# Minibinder substitutions against a LuxR-family response regulator

The target was a LuxR-family DNA-binding response regulator from Bacillota, possibly a single domain of it.

Target sequence: MNVIIVDDDRLVVSSLNTILETDPEIRVVGSGYSGAEALHLCQRLCPDLLLIDIRMDGLSGIEAAKRLMNQNPKAKYCF

Starting binder: GNPIILYIPFPEDPKDKEKIEKIVSIVKKFKKLSEIVKKLLKEGKEDEAYELVAEIYEEDEEMKAIAKALAEFIKEILKN

Backbone model:
């Protein structure tokens, strides 16, 4: 399972990366710190799962998810 | 807690759904606890932050992994 992690706190991203990669079935294929980076990473890497904090400055996680759904109509998200 | 958005190409395998729900649970727990820890450290309450980690460590195997990550998180914040 290919995962992207996006959070504006770099230490949170690093910590979650370490926690998730203890499971050999999980691969963190990219990390980002903004909604714009999330869109870019998803377009380039086509992950199975995006983990994104919705309260980031600038392009929020909700707005990033909406744009990704327009680009990939099979995409789903939850809160 | 802080909501987290999941973006998935539509999964058909129930096994994948269960794994995703577990991942989301772990992420939400870590995010929530990391915010509490940051607040304690900002207030100069290092002992309270480590006491919280110790309590979490004893809860179960999932929380033990989160506690270990929180201990490293505290260490990195205090380095700066």
């Amino acid at each position: 399972m290919n995962v992207i992690i996006v959070d504006d706190d770099r230490l949170v991203v690093s910590s979650l990366n370490t926690i998730l990669e203890t499971d050999p079935e999980i691969r963190v294929v990219g990390s980002g710190y903004s909604g714009a980076e999330a869109l870019h990473l998803c377009q380039r890497l086509c992950p199975d799962l995006l983990l994104i904090d919705i309260r980031m400055d600038g392009l929020s996680g909700i707005e990033a998810a909406k744009r990704l759904m327009n680009q990939n109509p099979k995409a789903k998200y939850c809160f | 807690g802080n909501p987290i958005i999941l973006y998935i190409p539509f999964p058909e395998d129930p096994k994948d759904k269960e794994k995703i729900e577990k991942i989301v649970s772990i992420v939400k727990k870590f995010k929530k606890l990391s915010e509490i820890v940051k607040k304690l450290l900002k207030e100069g309450k290092e002992d309270e932050a480590y006491e919280l980690v110790a309590e979490i460590y004893e809860e179960d195997e999932e929380m033990k992994a989160i506690a270990k990550a929180l201990a490293e998180f505290i260490k990195e914040i205090l380095k700066n």

All structures and effects on binding here were computed, not measured.

## I4->G, I5->F and K19->L

Binder I4 rested on target L51, while I5 made a backbone hydrogen bond with target I52 amid hydrophobic contacts. K19 formed salt bridges with target D23 and E25.

The substitutions yielded a binder predicted to grip more firmly than the starting design, and it became the current lead. G4 bonded to target I54's backbone, F5 covered L51 and C78, and binder L6 took over the I52 bond, suggesting a shifted, better-fitting strand register. L19 lay against target M1, E25 and I26.

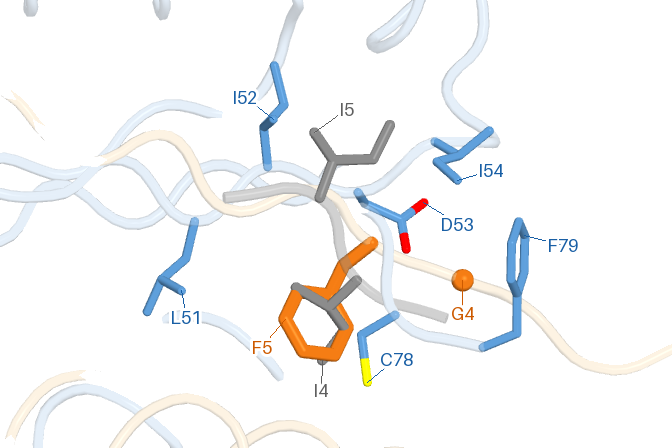
I5->F and I4->G near target L51, I54 and C78, with the old binder overlaid on the new pose (old side chains gray, new orange, target blue). Dashes in these pictures mark polar contacts in a single prediction; some don't hold up in repeat predictions, and the text doesn't count them.

## V27->L and A65->S

Binder V27 sat against target L16 and L51, and A65 grazed target I19 and T22.

This mutant's predicted binding underperformed the current lead. Both positions kept their partners, though binder L6 lost target I54. Leucine may have crowded the site, but the contacts offered no clear explanation.

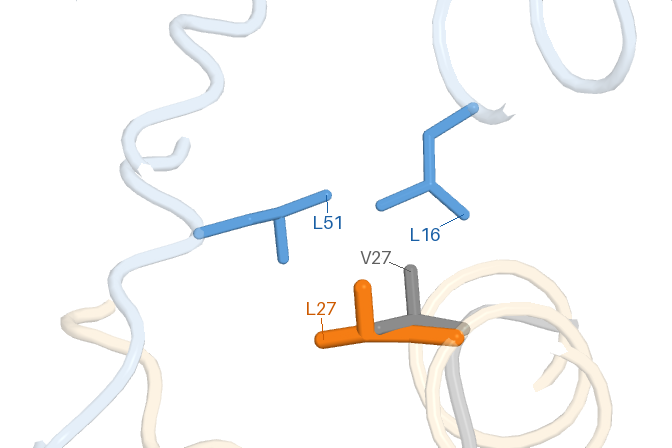
V27->L beside target L16 and L51.

## F5->H, K22->R and A69->F

Binder F5 covered target L51 and C78, K22 paired with target D23, and A69 touched target I19.

The modelled complex appeared less stable than the current lead's. H5 contacted target L51 and I52, R22 kept the salt bridge, and F69 added target T18. Polar histidine may have suited the hydrophobic patch poorly, though the bulk of F69 could also have mattered.

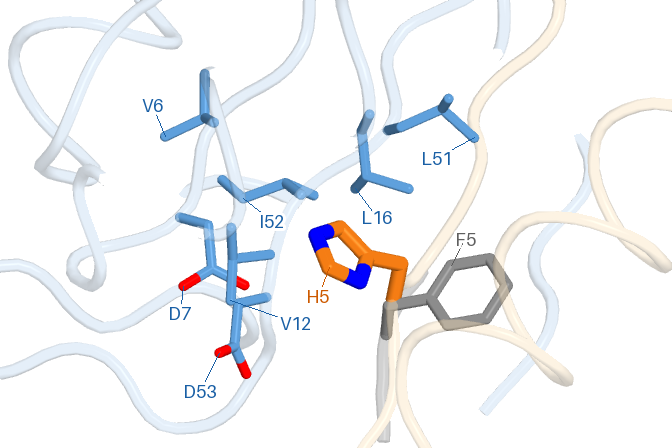
F5->H near target L51 and I52.

## F5->R, L6->W, F10->Y and F30->Q

Binder F5 lay on target L51 and C78, and L6 bonded to I52's backbone. F10 contacted target P47, D48 and N72, while F30 spanned V12, S15, L16 and I19.

The mutant behaved in the prediction as a severely compromised binder. R5 and W6 turned to target F79, Y10 had no stable partner, and Q30 lost V12. Backbone bonds to target D48, L50 and I52 disappeared, so the added charge and bulk probably disrupted strand pairing.

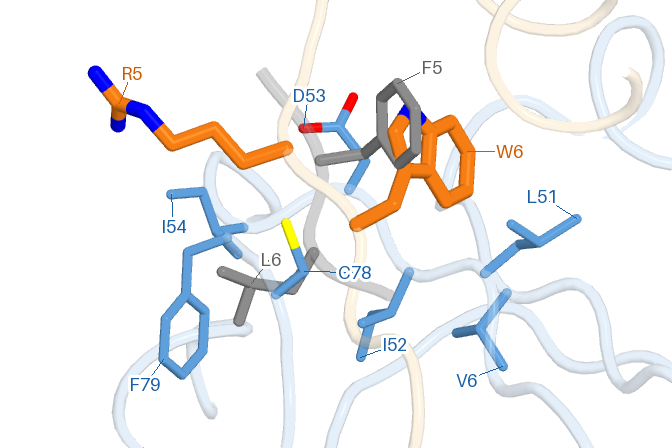
L6->W and F5->R near target L51, I52 and F79.

## L6->I, F10->Q and L19->E

Binder L6 and F10 held backbone bonds with target I52 and D48, respectively, and L19 touched target M1, E25 and I26.

Predicted association was disfavored relative to the current lead. I6 lost the I52 bond, Q10 retained only D48 as a partner, and binder I8 lost its bond to target L50. E19 sat near acidic target D23, plausibly adding repulsion to weakened pairing.

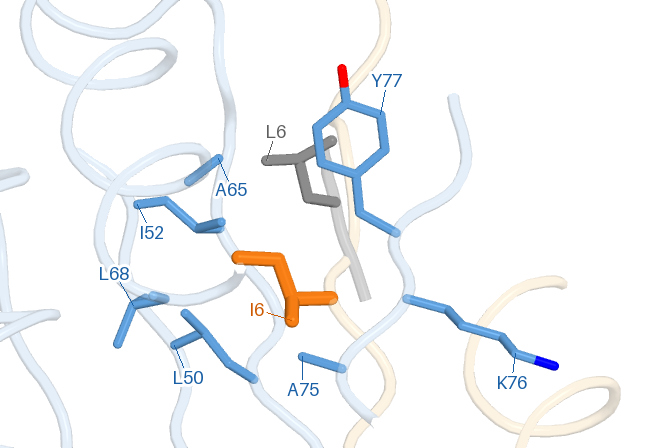
L6->I near target I52, A65 and Y77, with the old binder overlaid on the new pose.

## I8->P, I23->L, V24->T and I26->S

Binder I8 bonded to target L50's backbone. In the first helix, I23 met target L20, I26, L49 and L51, V24 met C78, and I26 met I19 and L20.

These substitutions presumably made the binder far inferior to the current lead. P8 only skimmed target K76, and the bonds to L50 and I52 vanished, as might follow from proline's lack of an amide hydrogen. T24 kept its contact, but L23 and S26 covered less hydrophobic surface.

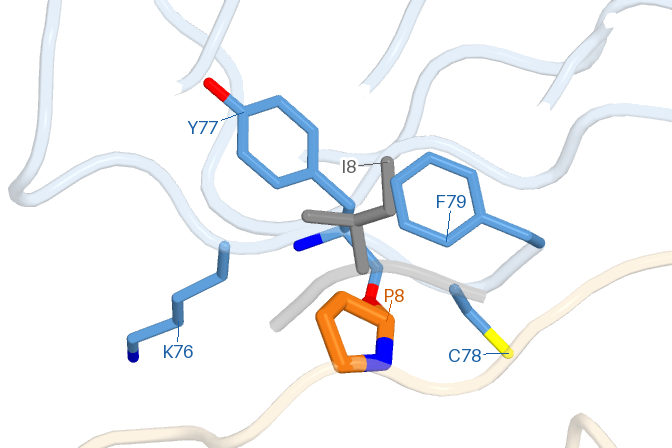
I8->P near target K76 and Y77, with the old binder overlaid on the new pose.

## L6->A, E12->Y and K22->A

Binder L6 contacted target I52, I54, A65 and Y77, E12 touched target K74, and K22 paired with D23.

The resulting binder was predicted to grip about as firmly as the current lead, which was retained. A6 kept the I52 backbone bond and touched Y77, while Y12 and A22 had no lasting contacts. Position 6's backbone apparently mattered more than its side chain, and the salt bridge seemed dispensable.

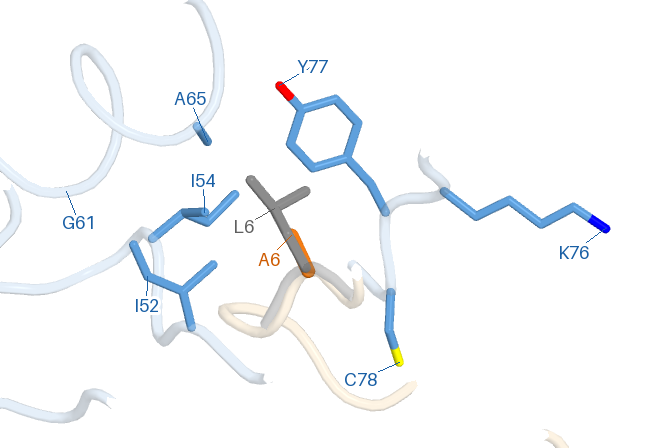
L6->A near target I52 and Y77.

## G1->S and Y7->A

Binder G1 had no consistent partner, while Y7 lay against target L49 and K76 and bonded to K76's backbone.

This mutant's predicted binding outperformed the current lead, which it replaced. S1 brushed target R55, and A7 lightly touched L49, L50 and L51. Removing the ring may have eased crowding, but the contacts showed no evident gain.

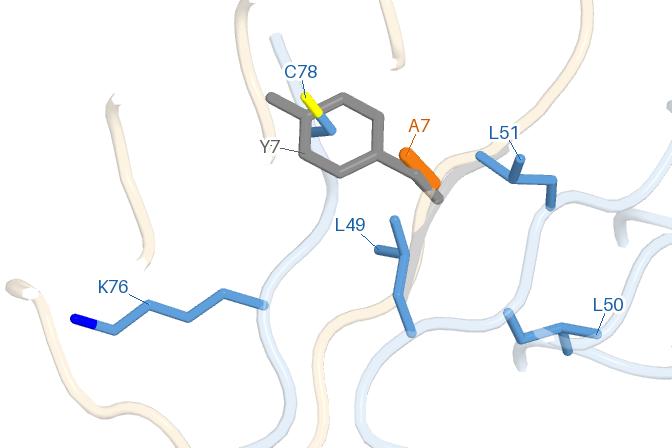
Y7->A near target L49, L50 and L51.

## N2->P and F73->M

Binder N2 grazed target I54 and R55, and F73 rested on target L11.

The modelled complex appeared as stable as the current lead's, and neither substitution was kept. P2 made no persistent contact, while M73 reached target L11 and V12. Either hydrophobic side chain seemed adequate there.

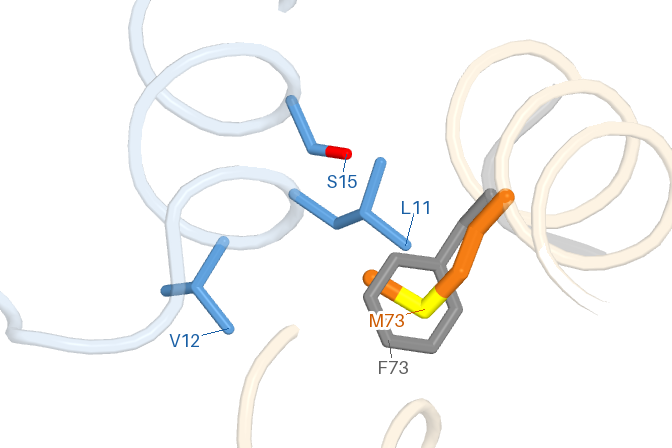
F73->M beside target L11 and V12.

## D16->A, L19->G, I23->E and F30->I

Binder D16 and L19 touched target M1. I23 sat among target L20, I26, L49 and L51, and F30 covered the helix from V12 to I19.

The mutant was predicted to be a badly compromised binder. It could not be placed reliably on the target, so its contacts were unknown. A charge in a hydrophobic site, a helix-weakening glycine and the lost ring were all plausible causes.

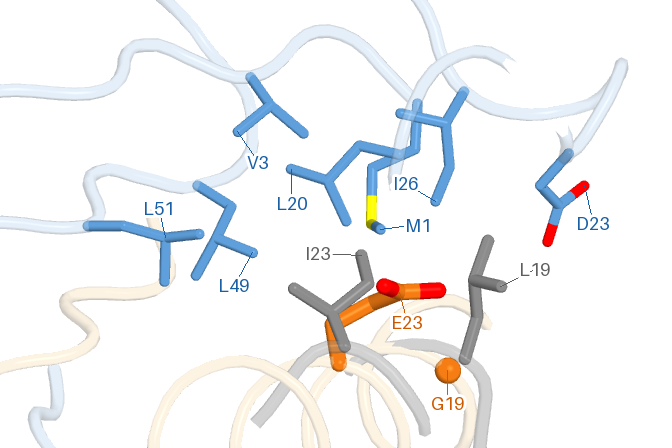
I23->E and L19->G with target M1, L20, I26, L49 and L51.

## L6->H, V27->R and K38->E

Binder L6 bonded to target I52, V27 touched L16, and K38 formed a salt bridge with target D9.

Computed association was less favorable than for the current lead. The pose shifted, H6 only skimmed target Y77, and the strand lost its bonds to L50, I52 and I54. R27 bonded to I52's backbone, perhaps competing with the strand, while E38 faced D9's like charge.

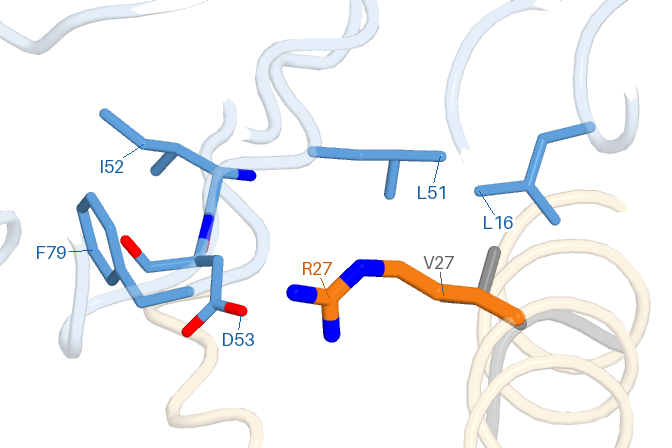
V27->R near target L16, L51 and I52.

## A7->T and F10->Y

Binder A7 brushed target L49, L50 and L51. F10 nestled against target C42, P47 and D48, bonding to D48's backbone.

The pair presumably made the binder inferior to the current lead. The pose moved, T7 made only light contacts, Y10 went to target K76, and bonds to D48, L50 and I52 were lost. Tyrosine had left this site in both mutants carrying it, suggesting its hydroxyl fitted poorly.

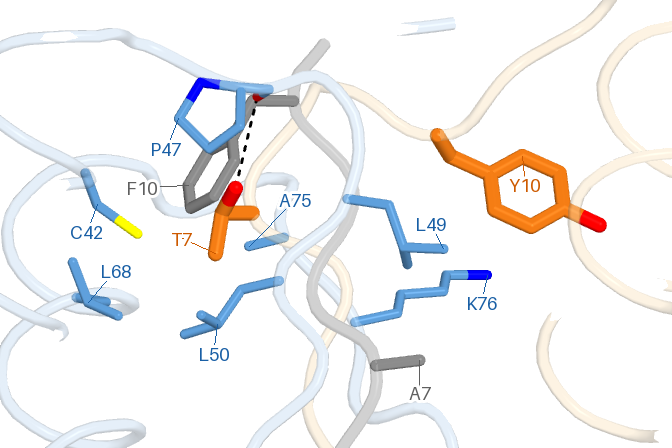
F10->Y and A7->T near target P47, L49 and K76, with the old binder overlaid on the new pose.

## P9->S and K22->R

Binder P9 lightly touched target D48 and L49, and K22 paired with D23.

The substitutions gave a predicted grip matching the current lead's and were not adopted. R22 preserved the salt bridge, and S9 gained a backbone bond with target K76, which apparently was not enough to improve binding.

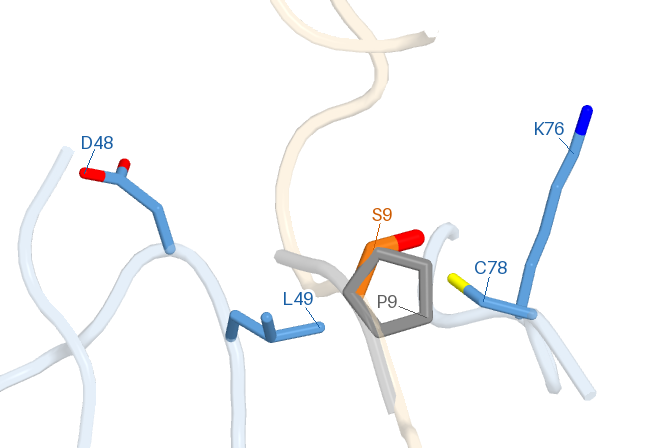
P9->S near target D48 and K76.

## P3->A, P9->S, P11->I and K17->Q

Binder P3 and K17 had no regular partners, while P9 and P11 both grazed target D48.

This mutant's predicted binding surpassed the current lead, and all four substitutions were carried forward. S9 again bonded to target K76, I11 settled against D48, Q17 brushed K76, and A3 stayed free. Since S9 had brought no gain alongside R22, the other substitutions probably contributed, possibly through I11's closer packing.

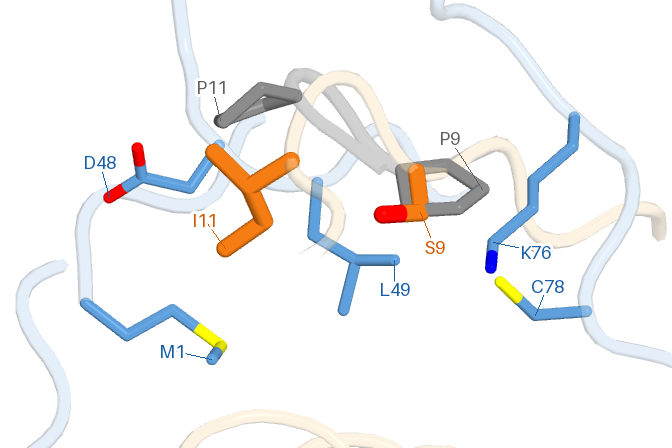
P9->S and P11->I near target D48 and K76.

## D16->S and F73->M

Binder D16 lay against target M1, and F73 against target L11.

The computed complex looked about as stable as the current lead's, which stayed in place. S16 loosened the M1 contact, and M73 again added target V12. Both positions seemed tolerant.

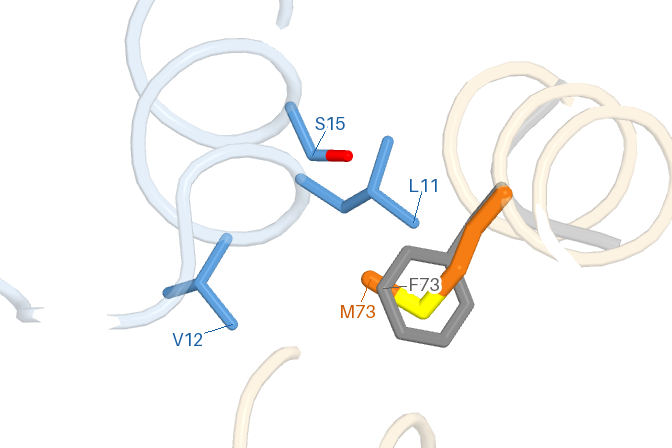
F73->M near target L11, V12 and S15.

## F5->L, L6->V, E12->H and K31->R

Binder F5 covered target L51, L6 bonded to I52, E12 skimmed K74, and K31 formed salt bridges with target D7 and D53.

The mutant was modelled as equivalent to the current lead and was set aside. L5, V6 and R31 preserved those interactions, probably because they preserved the chemistry. H12 bonded to target K74's backbone without evident benefit.

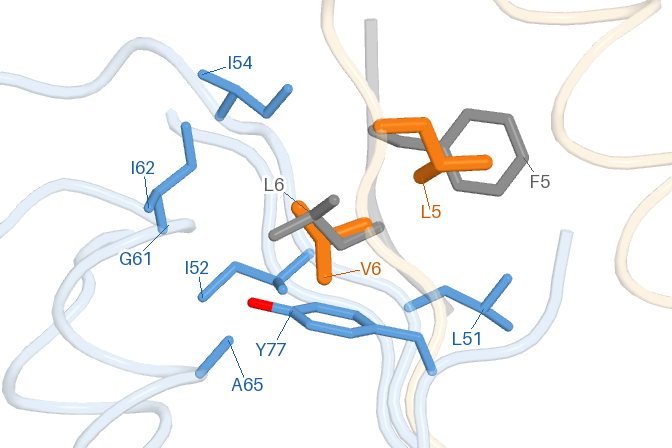
L6->V and F5->L near target L51, I52 and Y77.

## S1->A, I8->F, F10->M and F30->H

Binder S1 was unengaged, and I8 contacted target L50, A65 and Y77. F10 lay among target C42, P47, D48, N72 and A75, while F30 spanned V12 to I19.

Predicted association was strongly disfavored relative to the current lead. A1 made only glancing contacts, F8 added target I52 and M69, M10 kept just its D48 backbone bond, and H30 hydrogen-bonded to S15. The new contacts apparently could not offset losing two phenylalanines, though F8 may also have been too large.

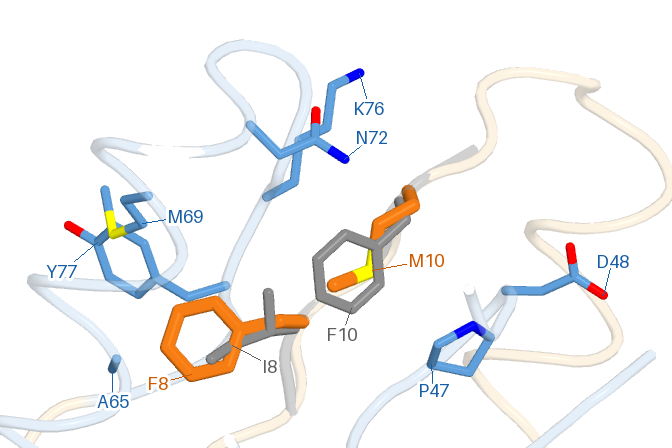
I8->F and F10->M near target D48, A65, M69 and Y77.

## The resulting design

The best design carried G1->S, P3->A, I4->G, I5->F, Y7->A, P9->S, P11->I, K17->Q and K19->L. It was predicted to bind far better than the starting design, with a confidently modelled interface.

Final binder: SNAGFLAISFIEDPKDQELIEKIVSIVKKFKKLSEIVKKLLKEGKEDEAYELVAEIYEEDEEMKAIAKALAEFIKEILKN

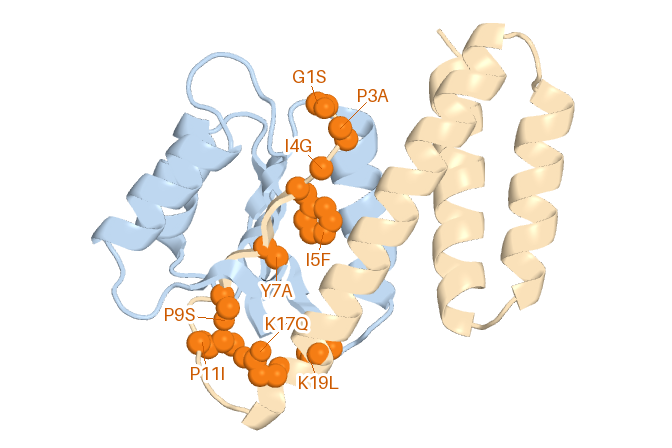
The final complex, with the target pale blue, the binder pale orange and changed side chains as orange spheres.

## What the predictions favor

The predictions favored a binder strand paired on both edges: G4, L6, I8 and F10 bonded to the backbones of target I54, I52, L50 and D48, while A7 and S9 bonded to C78 and K76. They favored phenylalanine or leucine at binder position 5, leucine, valine or alanine at 6, alanine at 7, isoleucine at 8 and phenylalanine at 10.

On the binder's first helix, L19, I23, V27 and F30 supplied hydrophobic cover for target M1, V12, L16, I19, L20, I26, L49 and L51. Every mutant replacing F30 fared far worse in the predictions, although always alongside other substitutions. Positive charges at binder positions 31 and 38 complemented target D7, D53 and D9, while positions 12, 22 and 73 were tolerant.

The predictions argued against proline at binder position 8, large rings at 6, tyrosine at 10, polar or charged groups at 5, 23 and 30, enlarging V27, and acids facing target D9 or D23. These warnings remain inferences, since every mutant combined several substitutions.